# Refining a minibinder against a KaiC-like protein

A lone tryptophan sits in a loop of the otherwise largely helical binding site on the target, a KaiC-like domain-containing protein from Halorussus. A 63-residue minibinder meets this site with two helices and its N-terminal loop. All structures and binding effects here come from computation, not experiment.

Target: MPETTDGPAFSLDPGEQALVSVPSMGSPLNALPDDAFENLLVVSATAAPGKVESLVERRGGDPQKVGVVPVTGSPTEYDGPLWTTDPVDPSDLTGISIRLSKAMEYVMRGGWVVVDNVNVLLMYGREEQVFRLFDSMVSNVRRKEACGAYCTVREAVTDETFGRFRDVCDRSISVE

Starting binder: GPNLTPEQEAVFAALPDLYRRLKDQLTDDDFFRLINLIAEYGVDAFVPADLEEFARRAIAAKQ

Modelled complex:
Amino acid sequence: MPETTDGPAFSLDPGEQALVSVPSMGSPLNALPDDAFENLLVVSATAAPGKVESLVERRGGDPQKVGVVPVTGSPTEYDGPLWTTDPVDPSDLTGISIRLSKAMEYVMRGGWVVVDNVNVLLMYGREEQVFRLFDSMVSNVRRKEACGAYCTVREAVTDETFGRFRDVCDRSISVE
Amino acid sequence: GPNLTPEQEAVFAALPDLYRRLKDQLTDDDFFRLINLIAEYGVDAFVPADLEEFARRAIAAKQ
Repeated sequence: MPETTDGPAFSLDPGEQALVSVPSMGSPLNALPDDAFENLLVVSATAAPGKVESLVERRGGDPQKVGVVPVTGSPTEYDGPLWTTDPVDPSDLTGISIRLSKAMEYVMRGGWVVVDNVNVLLMYGREEQVFRLFDSMVSNVRRKEACGAYCTVREAVTDETFGRFRDVCDRSISVE
Repeated sequence: GPNLTPEQEAVFAALPDLYRRLKDQLTDDDFFRLINLIAEYGVDAFVPADLEEFARRAIAAKQ
């Protein structure tokens, strides 16, 4: 019964896309409302699937309802209950788009897609190409009428870059 | 997790090969447009040959 988490959670309507400024410490998954965990896809640049599973379980979620696209140059083996795509190197922007396109078959109307760290993509790709990937992701998640949360550490991007990415989203949200 | 049909798997599996073979001629923007079309019409609207045709037309349009 007392599984209500502390801390503020934000909410999105189906099809809403948000650029979310998150603290540099902790997981952005902690900011999600409880119902996001009923159908959640995480494009995870900062946590291996096993860590994502642990975070889901701490929130009282069912790992079988969560999928992960692992974005990493140093993949680890995972044999747990999360659905995962094959991992993809953070510099492989077209590979990320392919993984996400396939993984979107998992996401229903009102489901959630979380990109846990847009800054990682900007570290490995040219900003123009990363922006085009971002625009494509936002468009595709919106088309599914899914909720999209695209997380960034505000201090890690310039005002110009932040504004550019915000402009393709419907909202800008700051957590903490 | 999702249970994709063999036909759906074939479409998604064809994308990396298409990109690898045509990356010198096909821009990343054209590739993202292909991904966007799959999202718009649904994967069931495509077979691997449709992806090839899109890529050939995109390449030809730049000549």

Each step makes one substitution in the running best.

## Step 1: F31Y

Q: Binder Phe31, in helix 2, rests against target Thr94 and Ile98. How would binding shift with F31Y?

A: It would likely weaken sharply. No reliable pose emerges; perhaps the added hydroxyl suits this partly nonpolar spot poorly.

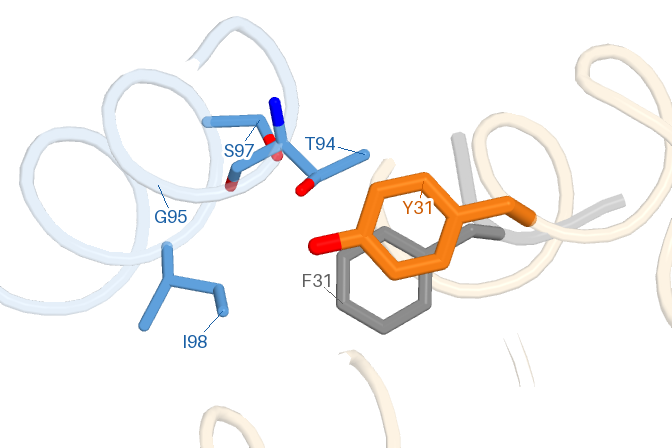
F31Y overlaid on the earlier pose, with the old side chain gray, the new orange, and target residues, including Thr94 and Ile98, blue. Dashes in these pictures mark polar contacts in a single prediction; some don't hold up in repeat predictions, and the text doesn't count them.

## Step 2: N36T

Q: Binder Asn36, in helix 2, hydrogen-bonds to target Ser136 and Asn140. Is N36T expected to keep, gain or lose binding?

A: It is likely to gain, and becomes the running best. Thr36 bonds only to Ser136, while binder Tyr19 gains contact with target Ile98 and a hydrogen bond to Asp92. Binder Phe31 loses target Ile98, and Phe32 loses Thr94. The benefit may lie in this resettling.

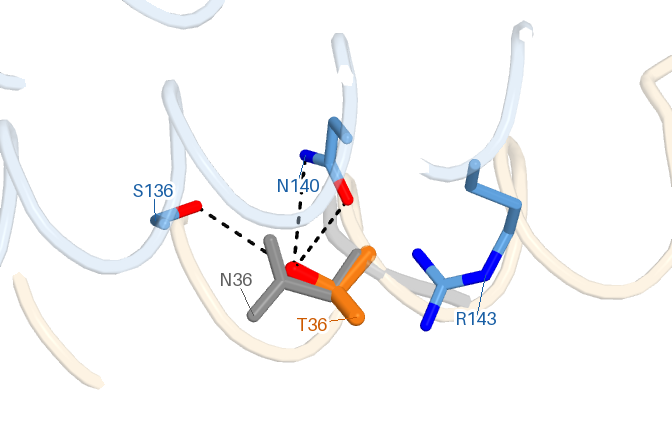
N36T beside target Ser136 and Asn140.

## Step 3: D28Q

Q: Binder Asp28, in helix 2, now hydrogen-bonds to target Thr94. Does D28Q reduce binding or increase it?

A: It greatly reduces predicted binding. Gln28 bonds to target Thr94 and Gln129, but binder Tyr19 loses its new contacts. The longer side chain may unsettle the fit.

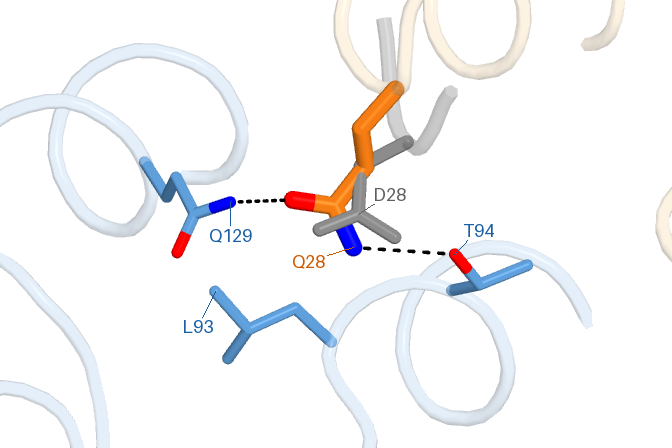
D28Q near target Thr94 and Gln129.

## Step 4: D28E

Q: What happens to binding when D28E replaces that same aspartate, bonded to target Thr94?

A: Predicted binding deteriorates markedly. Glu28 touches target Thr94 but bonds to Gln129. Since the charge is preserved, extra length is the likelier problem in both substitutions.

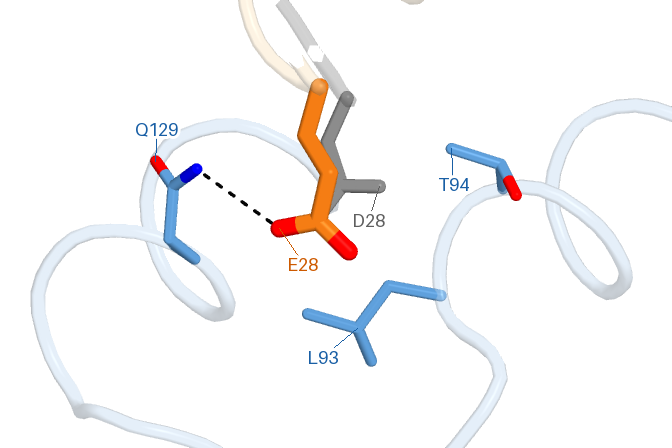
D28E near target Thr94 and Gln129.

## Step 5: E40R

Q: Binder Glu40, in helix 2, lies against target Arg143. How would binding shift with E40R?

A: It would likely weaken greatly. The binder cannot be placed with confidence, plausibly because the two arginines repel.

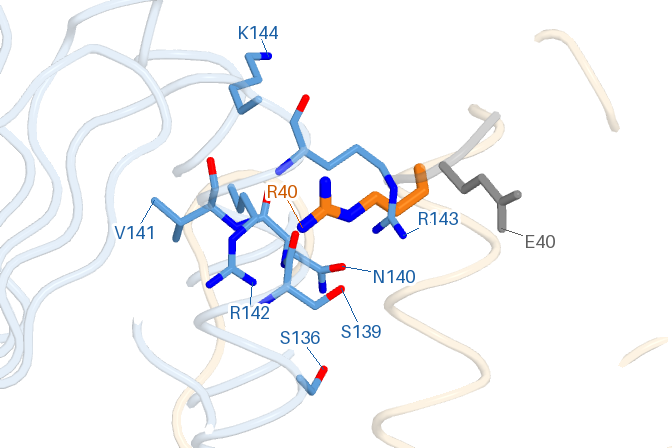
E40R overlaid on the earlier pose, near target Asn140, Arg143 and Lys144.

## Step 6: G1M

Q: Binder Gly1, at the loop's tip, only grazes target Trp83 and Tyr106. Should we expect G1M to keep, gain or lose binding?

A: A gain is predicted, and G1M is carried forward. Met1 settles against both aromatic residues, probably burying nonpolar surface that glycine cannot cover.

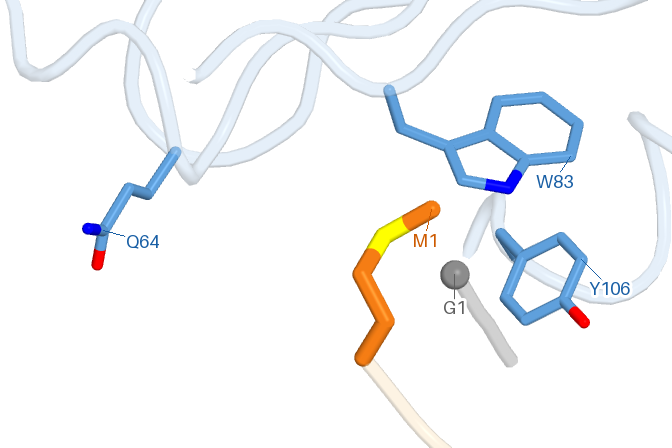
G1M near target Trp83 and Tyr106, with the old binder overlaid on the new pose.

## Step 7: F12W

Q: Binder Phe12, in helix 1, lies across target Ser101, Lys102 and Glu105. Does F12W reduce binding or increase it?

A: It is predicted to reduce it. Trp12 keeps the same neighbours, while binder Thr36 loses a hydrogen bond to target Asn140 present in the running best. The bulkier ring may nudge the binder.

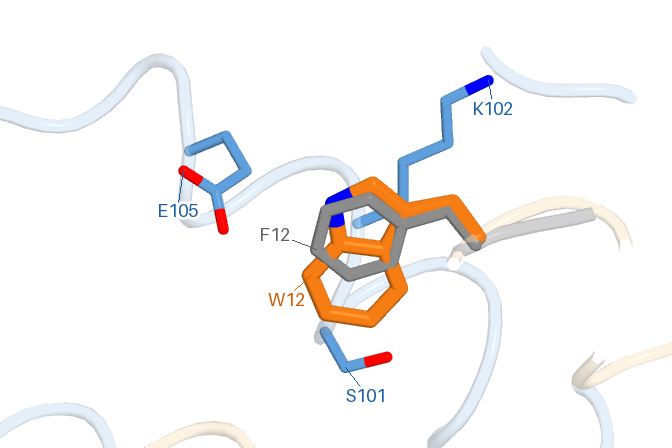
F12W beside target Ser101, Lys102 and Glu105.

## Step 8: F12Y

Q: What happens when F12Y replaces that phenylalanine over target Ser101, Lys102 and Glu105?

A: Predicted binding improves, giving a new running best. Tyr12 preserves the packing and adds a hydrogen bond to Glu105. This apparently outweighs the loss of bonds from binder Asp28 and Thr36 to target Gln129 and Asn140, which come and go between models.

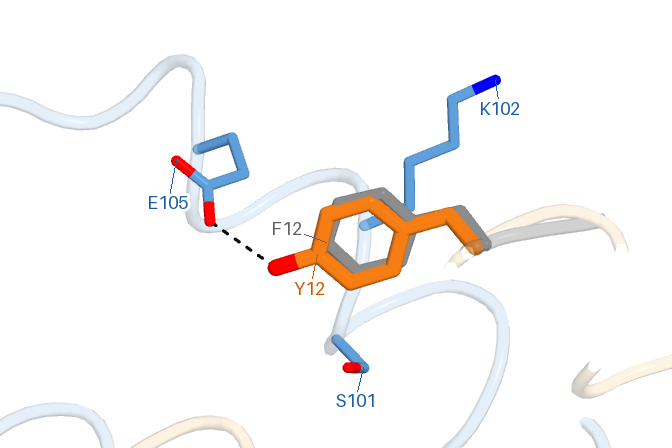
F12Y beside target Ser101, Lys102 and Glu105.

## Step 9: E40F

Q: Binder Glu40 still touches target Arg143. How would binding shift with E40F?

A: It would likely weaken substantially. Phe40 also touches Arg143, so contact alone seems insufficient. Together with E40R, this suggests that the negative charge matters.

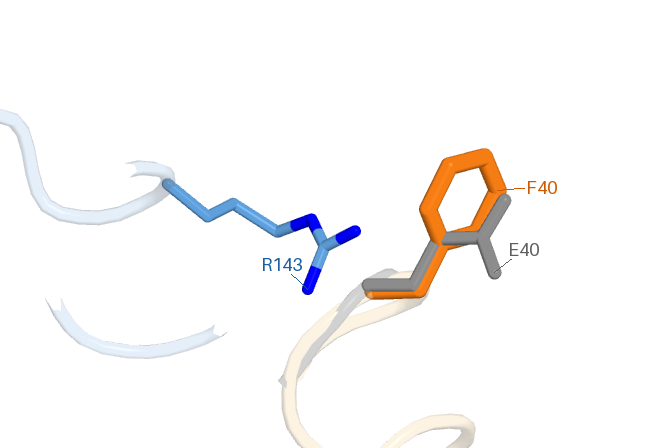
E40F beside target Arg143.

## Step 10: F32Q

Q: Binder Phe32, in helix 2, nestles among target Leu93, Ser97, Arg132 and Leu133. Is F32Q expected to keep, gain or lose binding?

A: A large loss is expected, with no dependable pose. Polar glutamine is probably a poor replacement for a ring against leucines.

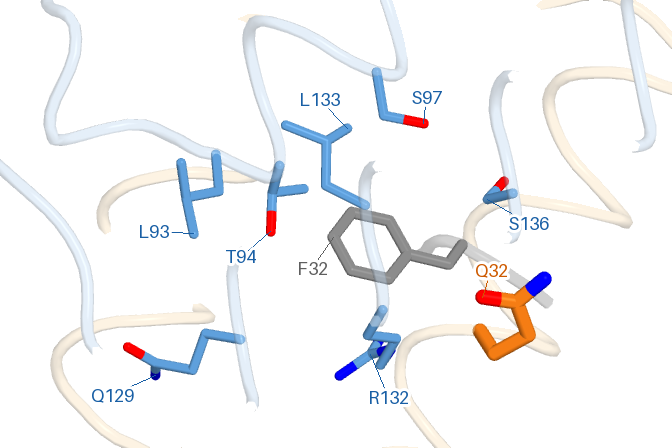
F32Q among target Leu93, Ser97, Arg132 and Leu133.

## Step 11: Y12D

Q: Binder Tyr12 covers target Ser101 and Lys102 and bonds to Glu105. Does Y12D reduce binding or increase it?

A: Predicted binding falls steeply, and the pose is uncertain. Aspartate gives up the ring's packing surface and may repel Glu105.

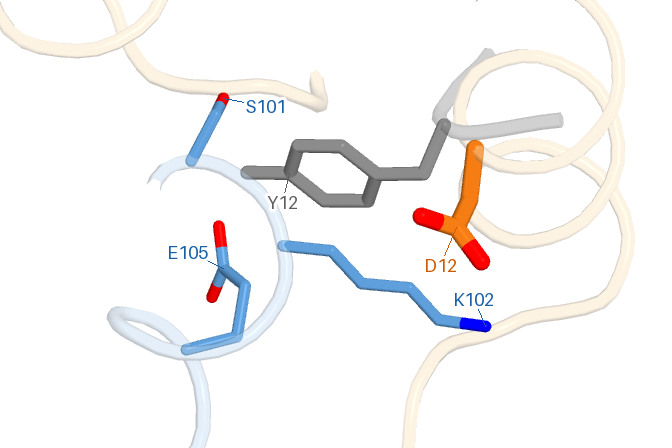
Y12D overlaid on the earlier pose, near target Ser101, Lys102 and Glu105.

## Step 12: T36I

Q: Binder Thr36 hydrogen-bonds to target Ser136. What happens when the binder carries T36I?

A: Modelled binding deteriorates severely. Ile36 touches Ser136, but its side chain cannot hydrogen-bond, possibly leaving the serine's hydroxyl without a partner.

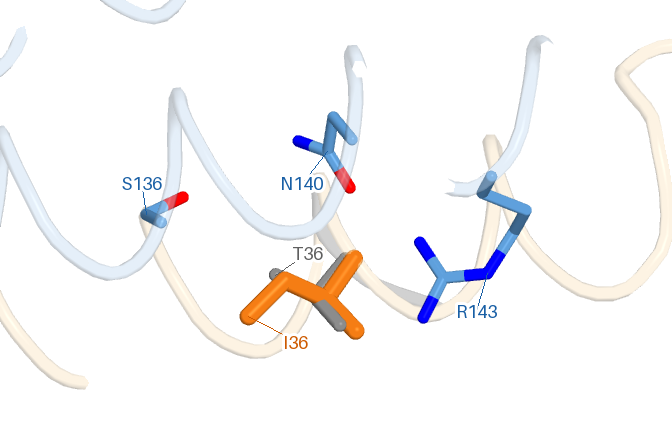
T36I beside target Ser136 and Asn140.

## Step 13: F31H

Q: Binder Phe31 now leans only on target Thr94. How would binding shift with F31H?

A: It would likely weaken sharply, and no trustworthy pose appears. Histidine, like tyrosine, is more polar than phenylalanine, suggesting a preference for a nonpolar ring.

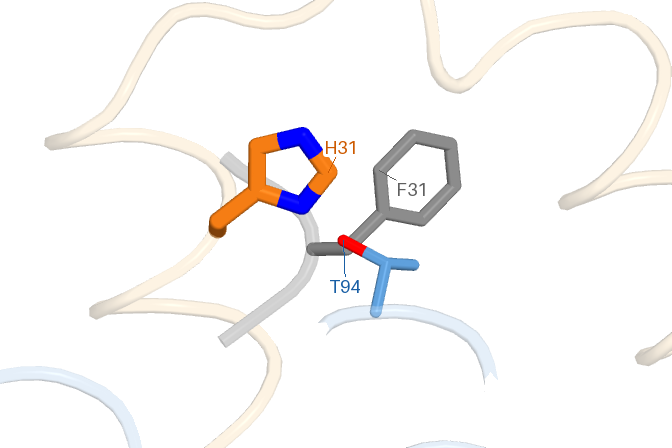
F31H overlaid on the earlier pose, near target Thr94.

## Step 14: Y19H

Q: Binder Tyr19, in helix 1, bonds to target Asp92 and touches Thr94 and Ile98. Is Y19H expected to keep, gain or lose binding?

A: It is likely to keep it, and Tyr19 stays. His19 retains Thr94 and Ile98 but loses Asp92, while binder Met1 regains target Trp83 and Thr36 regains Asn140. The Asp92 bond may be dispensable, or these gains may offset it.

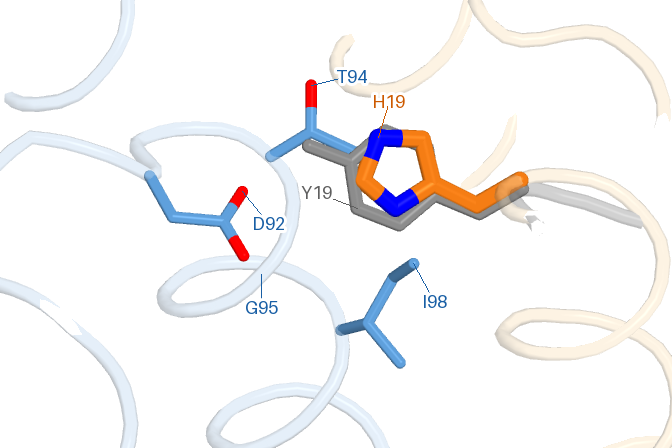
Y19H near target Asp92, Thr94 and Ile98.

## Step 15: E9D

Q: Binder Glu9, in helix 1, forms a salt bridge with target Lys102. Does E9D reduce binding or increase it?

A: Neither: predicted binding holds, and Glu9 stays. Asp9 keeps the bridge, presumably because the flexible lysine accommodates a shorter partner.

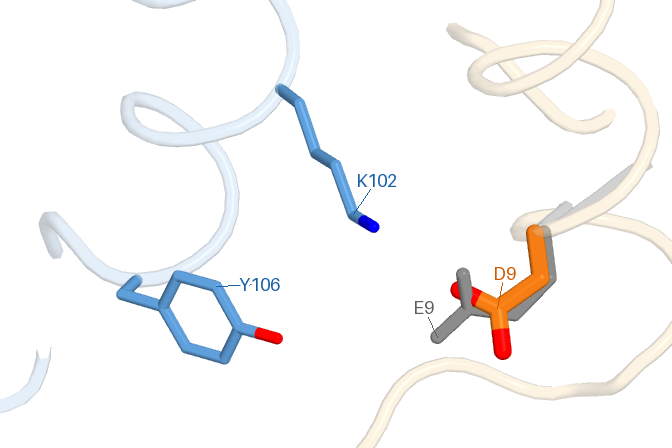
E9D near target Lys102 and Tyr106.

## Step 16: T36N

Q: Binder Thr36 bonds to target Ser136. What happens when T36N restores the starting residue?

A: Predicted binding stays about level, and Thr36 remains. Asn36 bonds to target Ser136 and Asn140, and binder Asp28 regains target Gln129. Threonine's earlier advantage seems to depend on context; the contacts do not explain why.

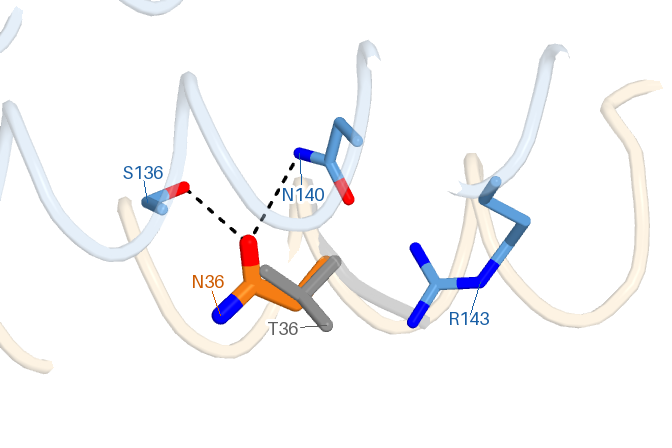
T36N beside target Ser136 and Asn140.

## What this target wants

The overall best design carries G1M, F12Y and N36T, and is predicted to bind far better than the start.

Final binder: MPNLTPEQEAVYAALPDLYRRLKDQLTDDDFFRLITLIAEYGVDAFVPADLEEFARRAIAAKQ

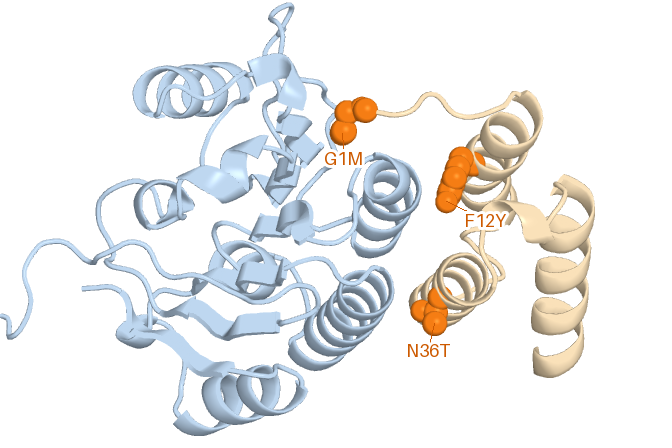
The final complex, target pale blue and binder pale orange, with the side chains from G1M, F12Y and N36T as orange spheres.

The predictions favor nonpolar rings on binder helix 2: Phe31 against target Thr94, and Phe32 against Leu93 and Leu133. Around them, they favor a short aspartate at binder position 28, threonine or asparagine at 36 to bond with target Ser136, and glutamate at 40 facing target Arg143.

Elsewhere on the binder, they favor tyrosine at 12 to bond with target Glu105, and methionine at 1 against target Tyr106. Position 9 accepts either acidic residue, and 19 accepts tyrosine or histidine.

They disfavor more polar side chains at 31 and 32, longer ones at 28, isoleucine at 36, loss of the acid at 40, and tryptophan or aspartate at 12.